Designing a minibinder for a Fusobacterium cyclophilin-like fold protein

How does a small protein hold on to a surface that is both greasy and charged? The site on this target, a cyclophilin-like fold protein from Fusobacterium, mixes aromatic rings with serines, lysines and acidic side chains. A binder has to cover the rings while finding partners for any polar groups it hides from water. All structures and binding effects described here are computed predictions, not measurements.

The target sequence is: MKKFSIYFYTFFIILFFKNYESYSNLNDDNLKKEVIKTINMQIGNKNFTIKLFDNNAAQNLITQLPLTLDMKELNGNEKYSYLPKKLPADSQNISEIKAGDLMLFGSDCLVLFYKNFHTSYSYTKIGYIENIDELTAALGNRNIKVKLNILY

The 86-residue binder starts as: MRRKRTVIITEAFLESLAAQGFDDDRIVHLVRKLAQEAAQGGDRDDDDDDDDRVRVVLIRNDGSVRSADFNPQDDPLQALAELILD

The binder's second helix lies across the target's L74, Y80, Y82, F105 and Y121, and forms salt bridges with the target's K72, E78 and D108. A later binder loop and the third helix add further contacts. Every mutation is in the binder, and each variant is compared with the parent sequence, meaning the best design up to that point.

1. What happens with R5E/D25N, which changes a loop and the second helix? The variant is predicted to bind far more weakly, and the parent sequence stays. The binder's R5 has no lasting contact with the target, whereas its D25 forms a salt bridge with the target's K72. Asparagine keeps the shape of aspartate but loses the charge, which may explain the result. However, the variant has no reliable modelled placement, and the charge reversal at position 5 could also contribute.

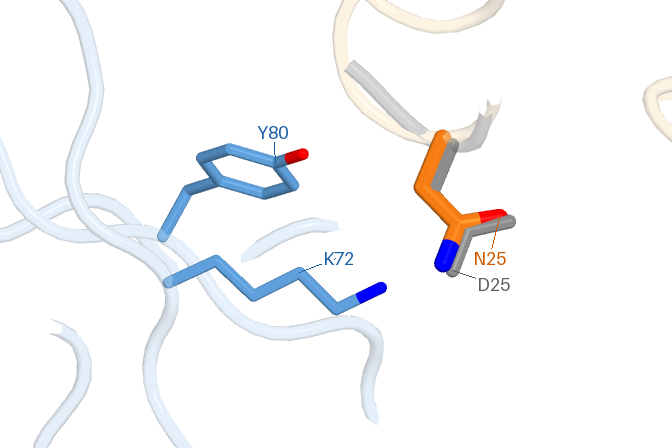
D25N beside the target's K72 and Y80, with the old side chain in gray, the new one in orange and target residues in blue. Dashes in these pictures mark polar contacts in a single prediction; the text goes by what most predictions agree on, which may be fewer bonds.

2. How does Q73E/L77I, in the later loop and third helix, compare? It comes out far ahead in the prediction and becomes the parent sequence. The binder's Q73 rests against the target's G106 and hydrogen-bonds to its backbone. E73 instead hydrogen-bonds to the target's S91, and its main chain, already bonded to the target's S107, now pairs with that residue's backbone too. I77 touches the target's Y82 just as leucine does, and the binder shifts, bringing its R26 against the target's K72. A carboxylate is a good acceptor for a serine hydroxyl, so E73 is a plausible source of the gain, but neither mutation is tested alone.

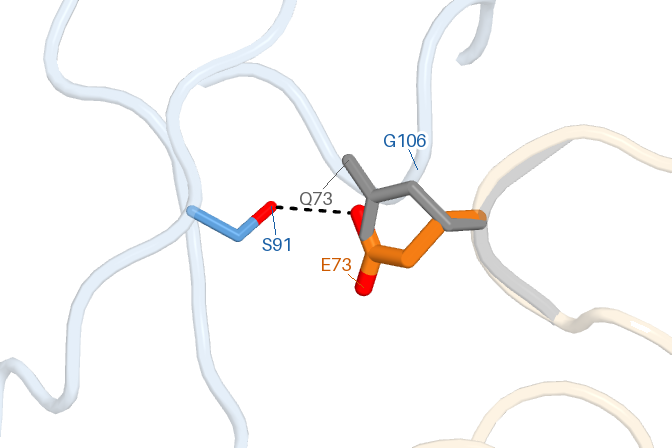
Q73E with the target's S91 and G106.

3. What about three loop mutations, D49L/P72T/E73D? Together they are predicted to impair binding severely, so none is kept. The binder's D49 makes no steady contact, its P72 only grazes the target's G106, and its E73 bonds to the target's S91 and S107. Aspartate is one carbon shorter than glutamate and may fall short of S91, while removing proline may loosen the loop. Both ideas remain guesses, since the variant cannot be positioned with confidence.

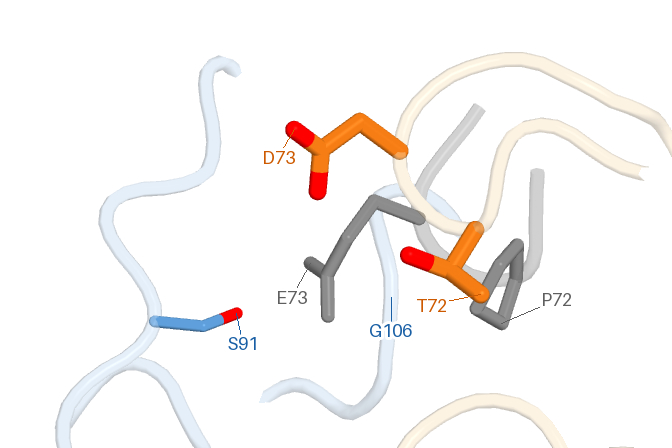
E73D and P72T near the target's S91 and G106.

4. Does E37W/D47S/D48N help or hurt? It is predicted to be very harmful and is set aside. In the parent's second helix, E37 hydrogen-bonds to the target's S120 and lies against its Y121, while the binder's loop residues D47 and D48 have no regular partner. Tryptophan may be too bulky here, though the loss of charge in the loop could matter as well. No dependable model of the complex emerges to separate these possibilities.

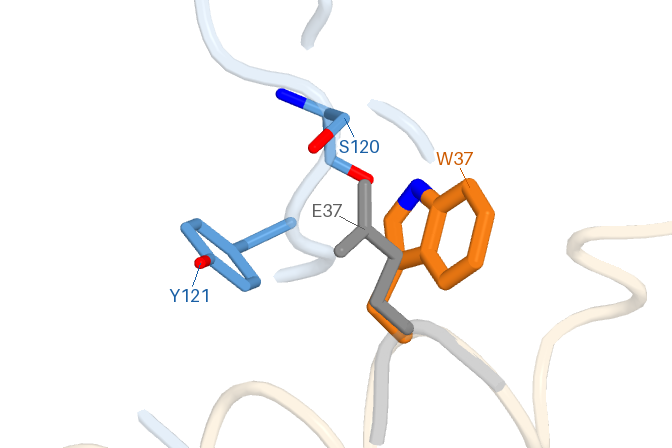
E37W next to the target's S120 and Y121.

5. What does E37L do on its own? It is predicted to bind more tightly, and leucine is carried forward. The hydrogen bond to the target's S120 disappears, and the binder's L37 nestles against both S120 and Y121. The binder also shifts, and its D74 gains a salt bridge with the target's K86. A moderately sized hydrophobic side chain probably suits the tyrosine ring better than a carboxylate, which is costly to withdraw from water. Giving up a hydrogen bond can therefore be a good trade.

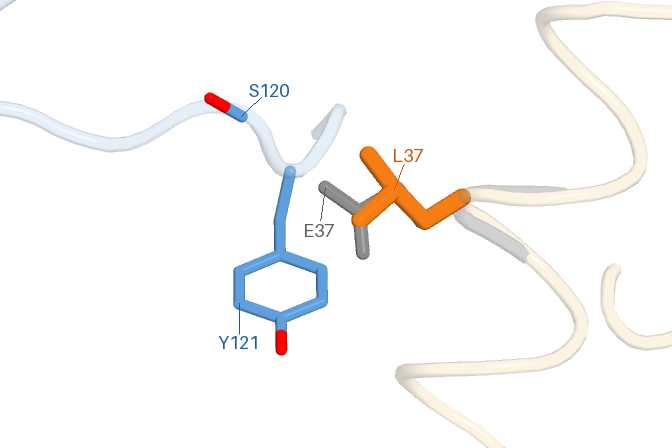
E37L alongside the target's S120 and Y121.

6. Where does R3F/K33Y leave the design? It falls far behind in the prediction, with no trustworthy placement, and the parent stands. The binder's R3 sits in a loop without a steady contact. Its K33, in the second helix, does double duty: the carbon chain lies against the target's F105 and Y121, and the charged tip pairs with the target's E78. Tyrosine could touch the rings but cannot supply that charge, a likely problem, although R3F may share the blame.

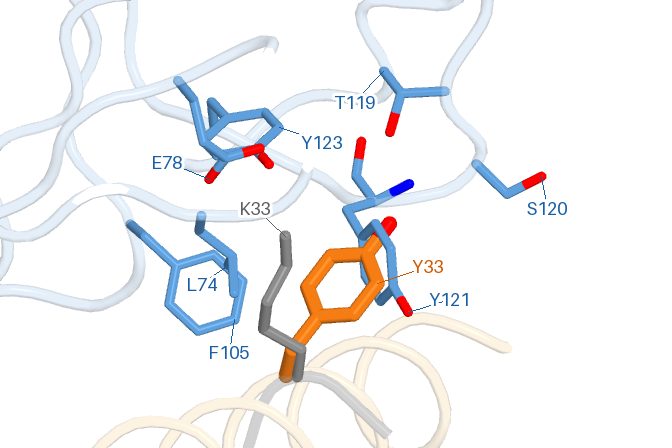
K33Y among the target's E78, F105, Y121 and neighboring residues.

7. Is K33R/Q40D/E73R any different? This variant is also predicted to bind much more weakly and is dropped. The binder's R33 keeps the salt bridge and ring contacts of lysine and adds a hydrogen bond to the target's Y123. But D40, further along the helix, hardly reaches the target's S122, whereas Q40 bonds to both S122 and the backbone of S120. R73 loses the bond to the target's S91 and the pairing between backbones at S107, though another bond to S107 remains. As the binder shifts, its Q36 also stops resting against S122. These losses seem to outweigh the new bond, leaving the merit of K33R alone unknown.

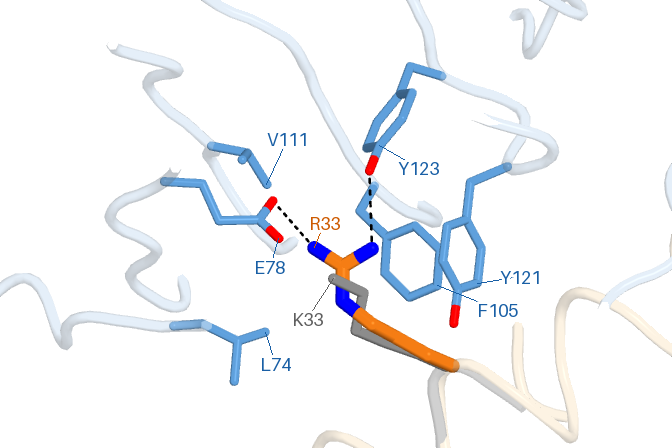
K33R with the target's E78, F105, Y121 and Y123.

8. What follows from the single loop mutation D74N? It is predicted to impair binding sharply, and the parent is retained. The binder's D74 meets the target's K86 through both a backbone hydrogen bond and a salt bridge. A neutral amide cannot form the salt bridge, which may matter in this particular parent. The variant's position is too uncertain to show what else changes.

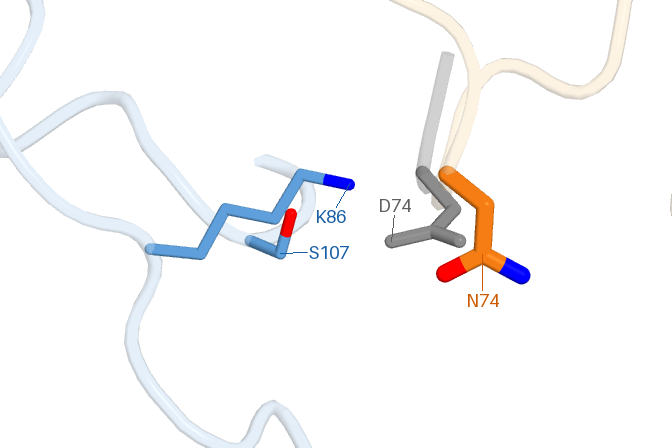
D74N near the target's K86 and S107.

9. How does R3N/Q36Y fare? The prediction puts it far behind, and it is not kept. Binder position 3 has no steady contact before or after. In the second helix, Y36 preserves glutamine's contacts with the target's F105 and S122 and adds Y121, but loses the hydrogen bond to the S122 backbone. The binder shifts, its H29 reaches F105, and its D74 loses the salt bridge to the target's K86. The extra ring contact apparently fails to make up for the lost polar interactions, though R3N cannot be ruled out as a cause.

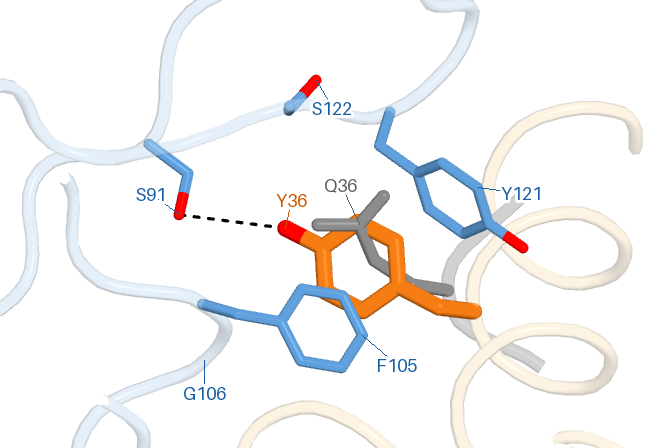
Q36Y amid the target's F105, Y121, S122 and nearby residues.

10. And D74S, with a smaller side chain in the loop? It is predicted to be strongly harmful, so aspartate stays. Serine, like asparagine, has no charge to offer the target's K86, and again the binder finds no convincing placement. The two results suggest that this parent leans on the salt bridge, without showing that every sequence must.

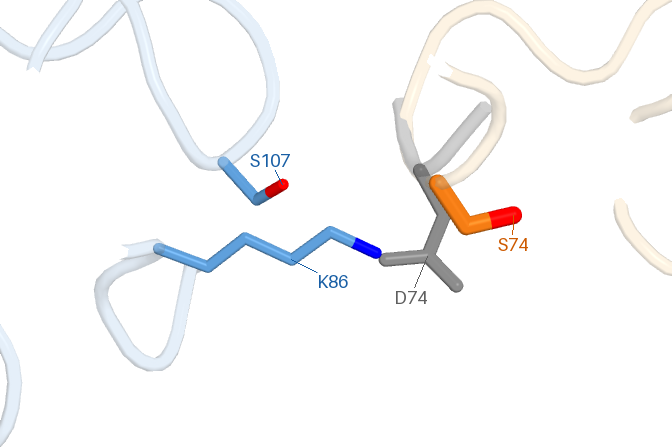
D74S near the target's K86 and S107.

11. What is the effect of F22Y/R32V? The pair is predicted to bind far more weakly and is discarded. The binder's loop residue F22 lies against the target's L74. Its R32, in the second helix, hydrogen-bonds to the target's Y82, rests on F105 and forms a salt bridge with D108. Valine lacks the reach and charge for this role and is less at home in a helix. That makes R32V the likelier cause, but the mutations come together and yield no reliable complex to inspect.

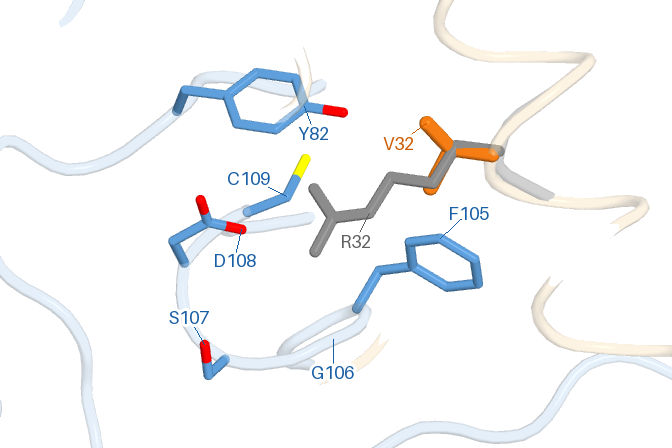
R32V facing the target's Y82, F105 and D108.

12. Which way does R32H/L34Y/D74N move the design? It comes out far behind in the prediction, leaving the parent unchanged. Histidine is shorter than arginine and mostly neutral, so it is unlikely to preserve the salt bridge with the target's D108. Tyrosine adds bulk to the helix where the binder's L34 only brushes the target's Y121. The variant cannot be placed confidently, and since D74N alone already gives a large predicted loss in this parent, little can be learned about the other two.

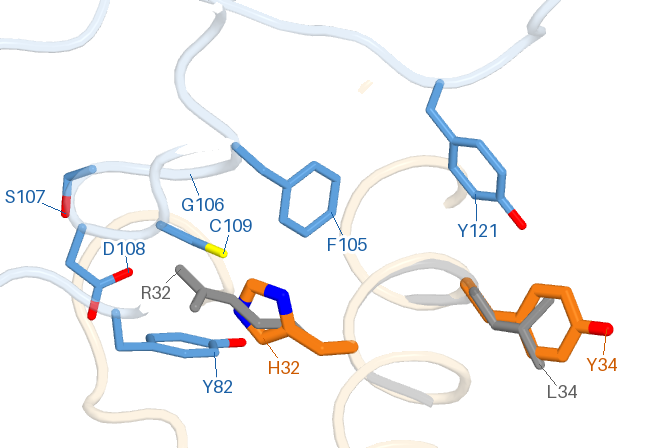
R32H and L34Y with the target's Y82, F105, D108 and Y121.

13. Does D86N, at the binder's last residue, matter? It is predicted to be harmless but no real help, so the parent stays. Neither side chain makes a lasting contact with the target. Elsewhere, the binder's D23 gains a salt bridge with the target's K72 while its D74 loses the one with K86. These changes may offset each other, though the contacts do not explain why they occur.

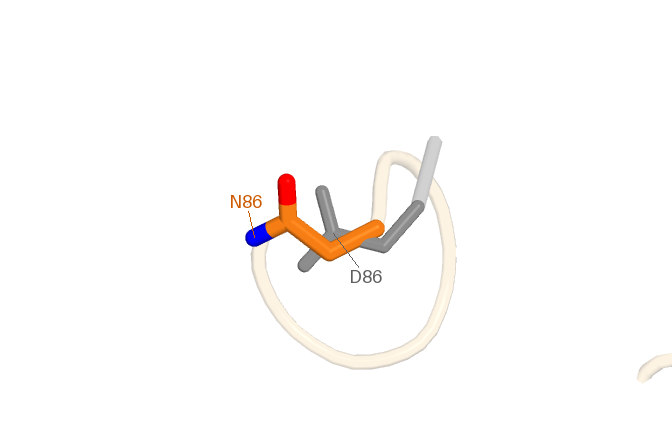
D86N, with no target residue close enough to be drawn.

14. What comes of F22N/R26Q/D74N? It is predicted to improve binding, and all three mutations enter the parent sequence. The binder's N22 barely reaches the target's L74, which F22 lies against. In the second helix, Q26 keeps arginine's hydrogen bond to the backbone of the target's E73, gives up contacts with the target's K72 and N143, and settles against L74. The binder's N74 retains the backbone hydrogen bond to the target's K86 without the salt bridge, while its D23 gains a salt bridge with K72. Removing a positive charge beside K72 may favor that pairing and compensate for the loss at K86. No single mutation can take the credit, but the predicted cost of D74N evidently depends on the surrounding sequence.

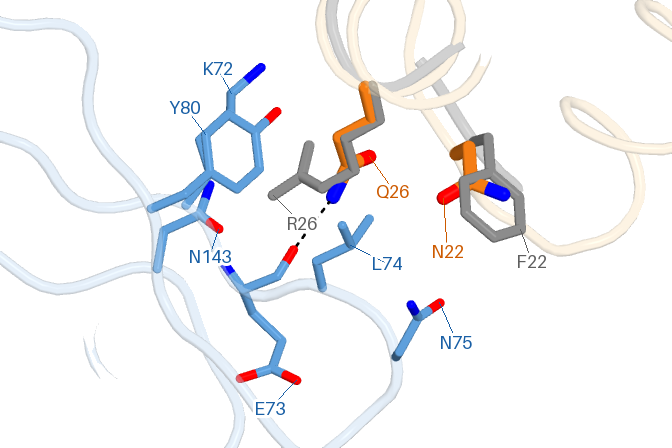
R26Q and F22N near the target's K72, E73, L74 and N143.

15. How do two isoleucines in the second helix, L30I/K33I, perform? They are predicted to be very harmful and are not adopted. The binder's L30 touches the target's L74, and isoleucine, which branches closer to the backbone, may fit there less well. I33, like tyrosine earlier, cannot pair with the target's E78. With no credible placement for the variant, either change or both could be responsible.

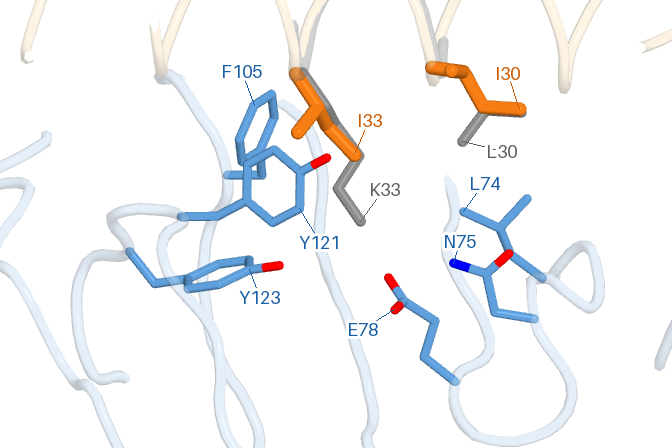
K33I and L30I by the target's L74, E78, F105 and Y121.

16. What happens when D23N/R32E/E73R alters charges across the interface? The variant is predicted to bind much more weakly, and the parent stands. D23N removes a charge paired with the target's K72, R32E puts an acid where arginine pairs with the target's D108, and E73R replaces the acceptor for the target's S91. Repulsion from D108 is a reasonable suspect, but the modelled complex is too uncertain to tell these effects apart.

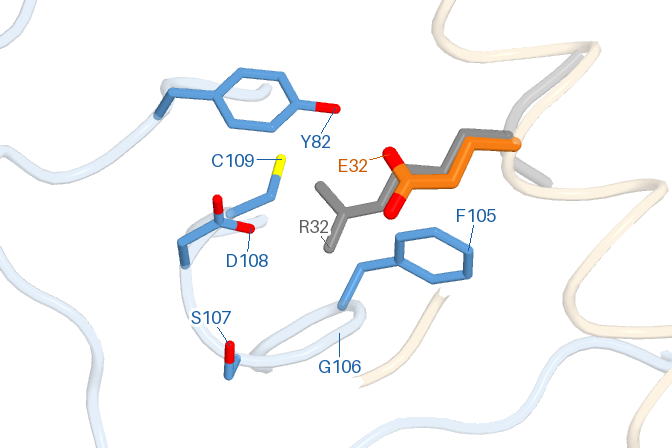
R32E opposite the target's Y82, F105 and D108.

17. What does H29P do within the second helix? It is predicted to impair binding severely, so histidine stays. The binder's H29 lies against the target's Y80 and Y82 and hydrogen-bonds to Y82. Proline cannot reproduce that combination, and it lacks the backbone NH that a regular helix needs. The variant has no dependable placement, which could reflect lost contacts, a distorted helix or both.

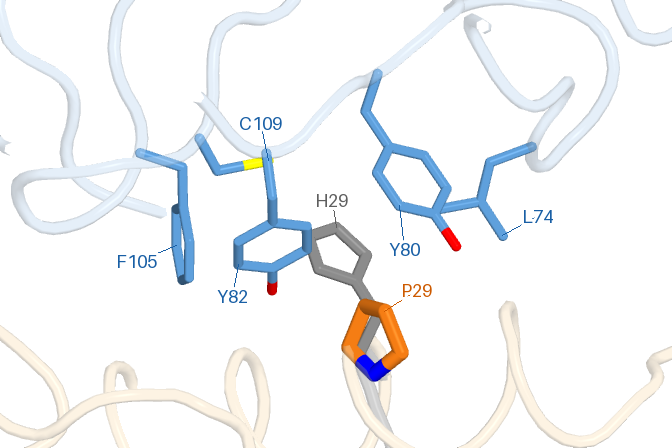
H29P beside the target's Y80, Y82 and surrounding residues.

18. Does L34Q, in the same helix, make a difference? It comes out about level in the prediction, and the parent keeps leucine. Both side chains only skim the target's Y121. This binder position probably lies at the edge of the interface, where a polar residue serves about as well as a hydrophobic one.

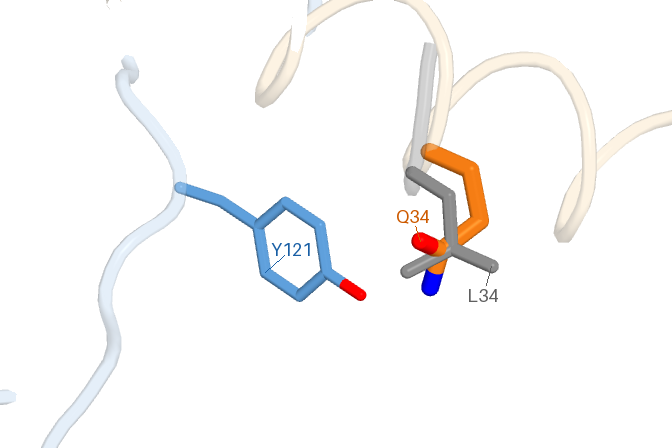
L34Q near the target's Y121.

The best design overall is variant 14, which carries F22N/R26Q/E37L/Q73E/D74N/L77I. It is predicted to bind far more tightly than the starting design, and its interface is modelled with confidence.

Its sequence is: MRRKRTVIITEAFLESLAAQGNDDDQIVHLVRKLAQLAAQGGDRDDDDDDDDRVRVVLIRNDGSVRSADFNPENDPIQALAELILD

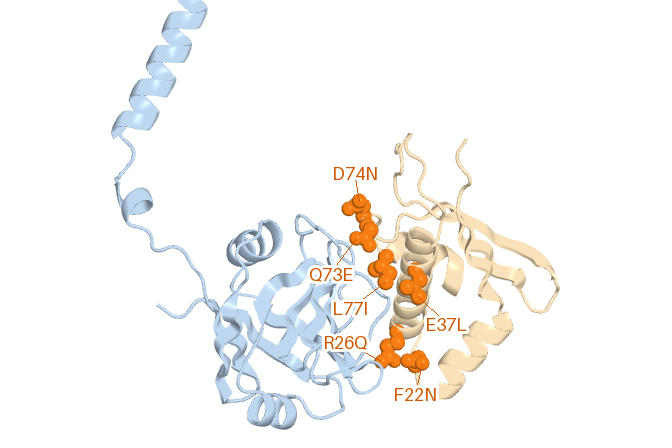
The whole final complex, with the target in pale blue, the binder in pale orange and side chains that differ from the start as orange spheres.

So what does this target want? The predictions favor a helix that covers the aromatic patch and meets the charges around it. Binder position 29 suits a ring that can hydrogen-bond to the target's Y82, and positions 32 and 33 suit long, positive side chains that cross the target's F105 to reach D108 and E78. Moderate hydrophobic residues at binder positions 30, 37 and 77 cover the target's L74, Y121 and Y82, with leucine at 37 the one gain shown in isolation. The favored design also has acids at 23 and 25 facing the target's K72, glutamines at 26, 36 and 40 for hydrogen bonding, and a glutamate at 73 reaching the target's S91 while its backbone bonds to S107.

The predictions argue against proline at binder position 29 and against neutralizing position 74 by itself, although asparagine is accepted there alongside F22N/R26Q. Less certainly, because these mutations come in groups, they discourage losing the positive charge at 32 or 33, placing large aromatics at 36 or 37, and shortening or reversing the charge of the glutamate at 73.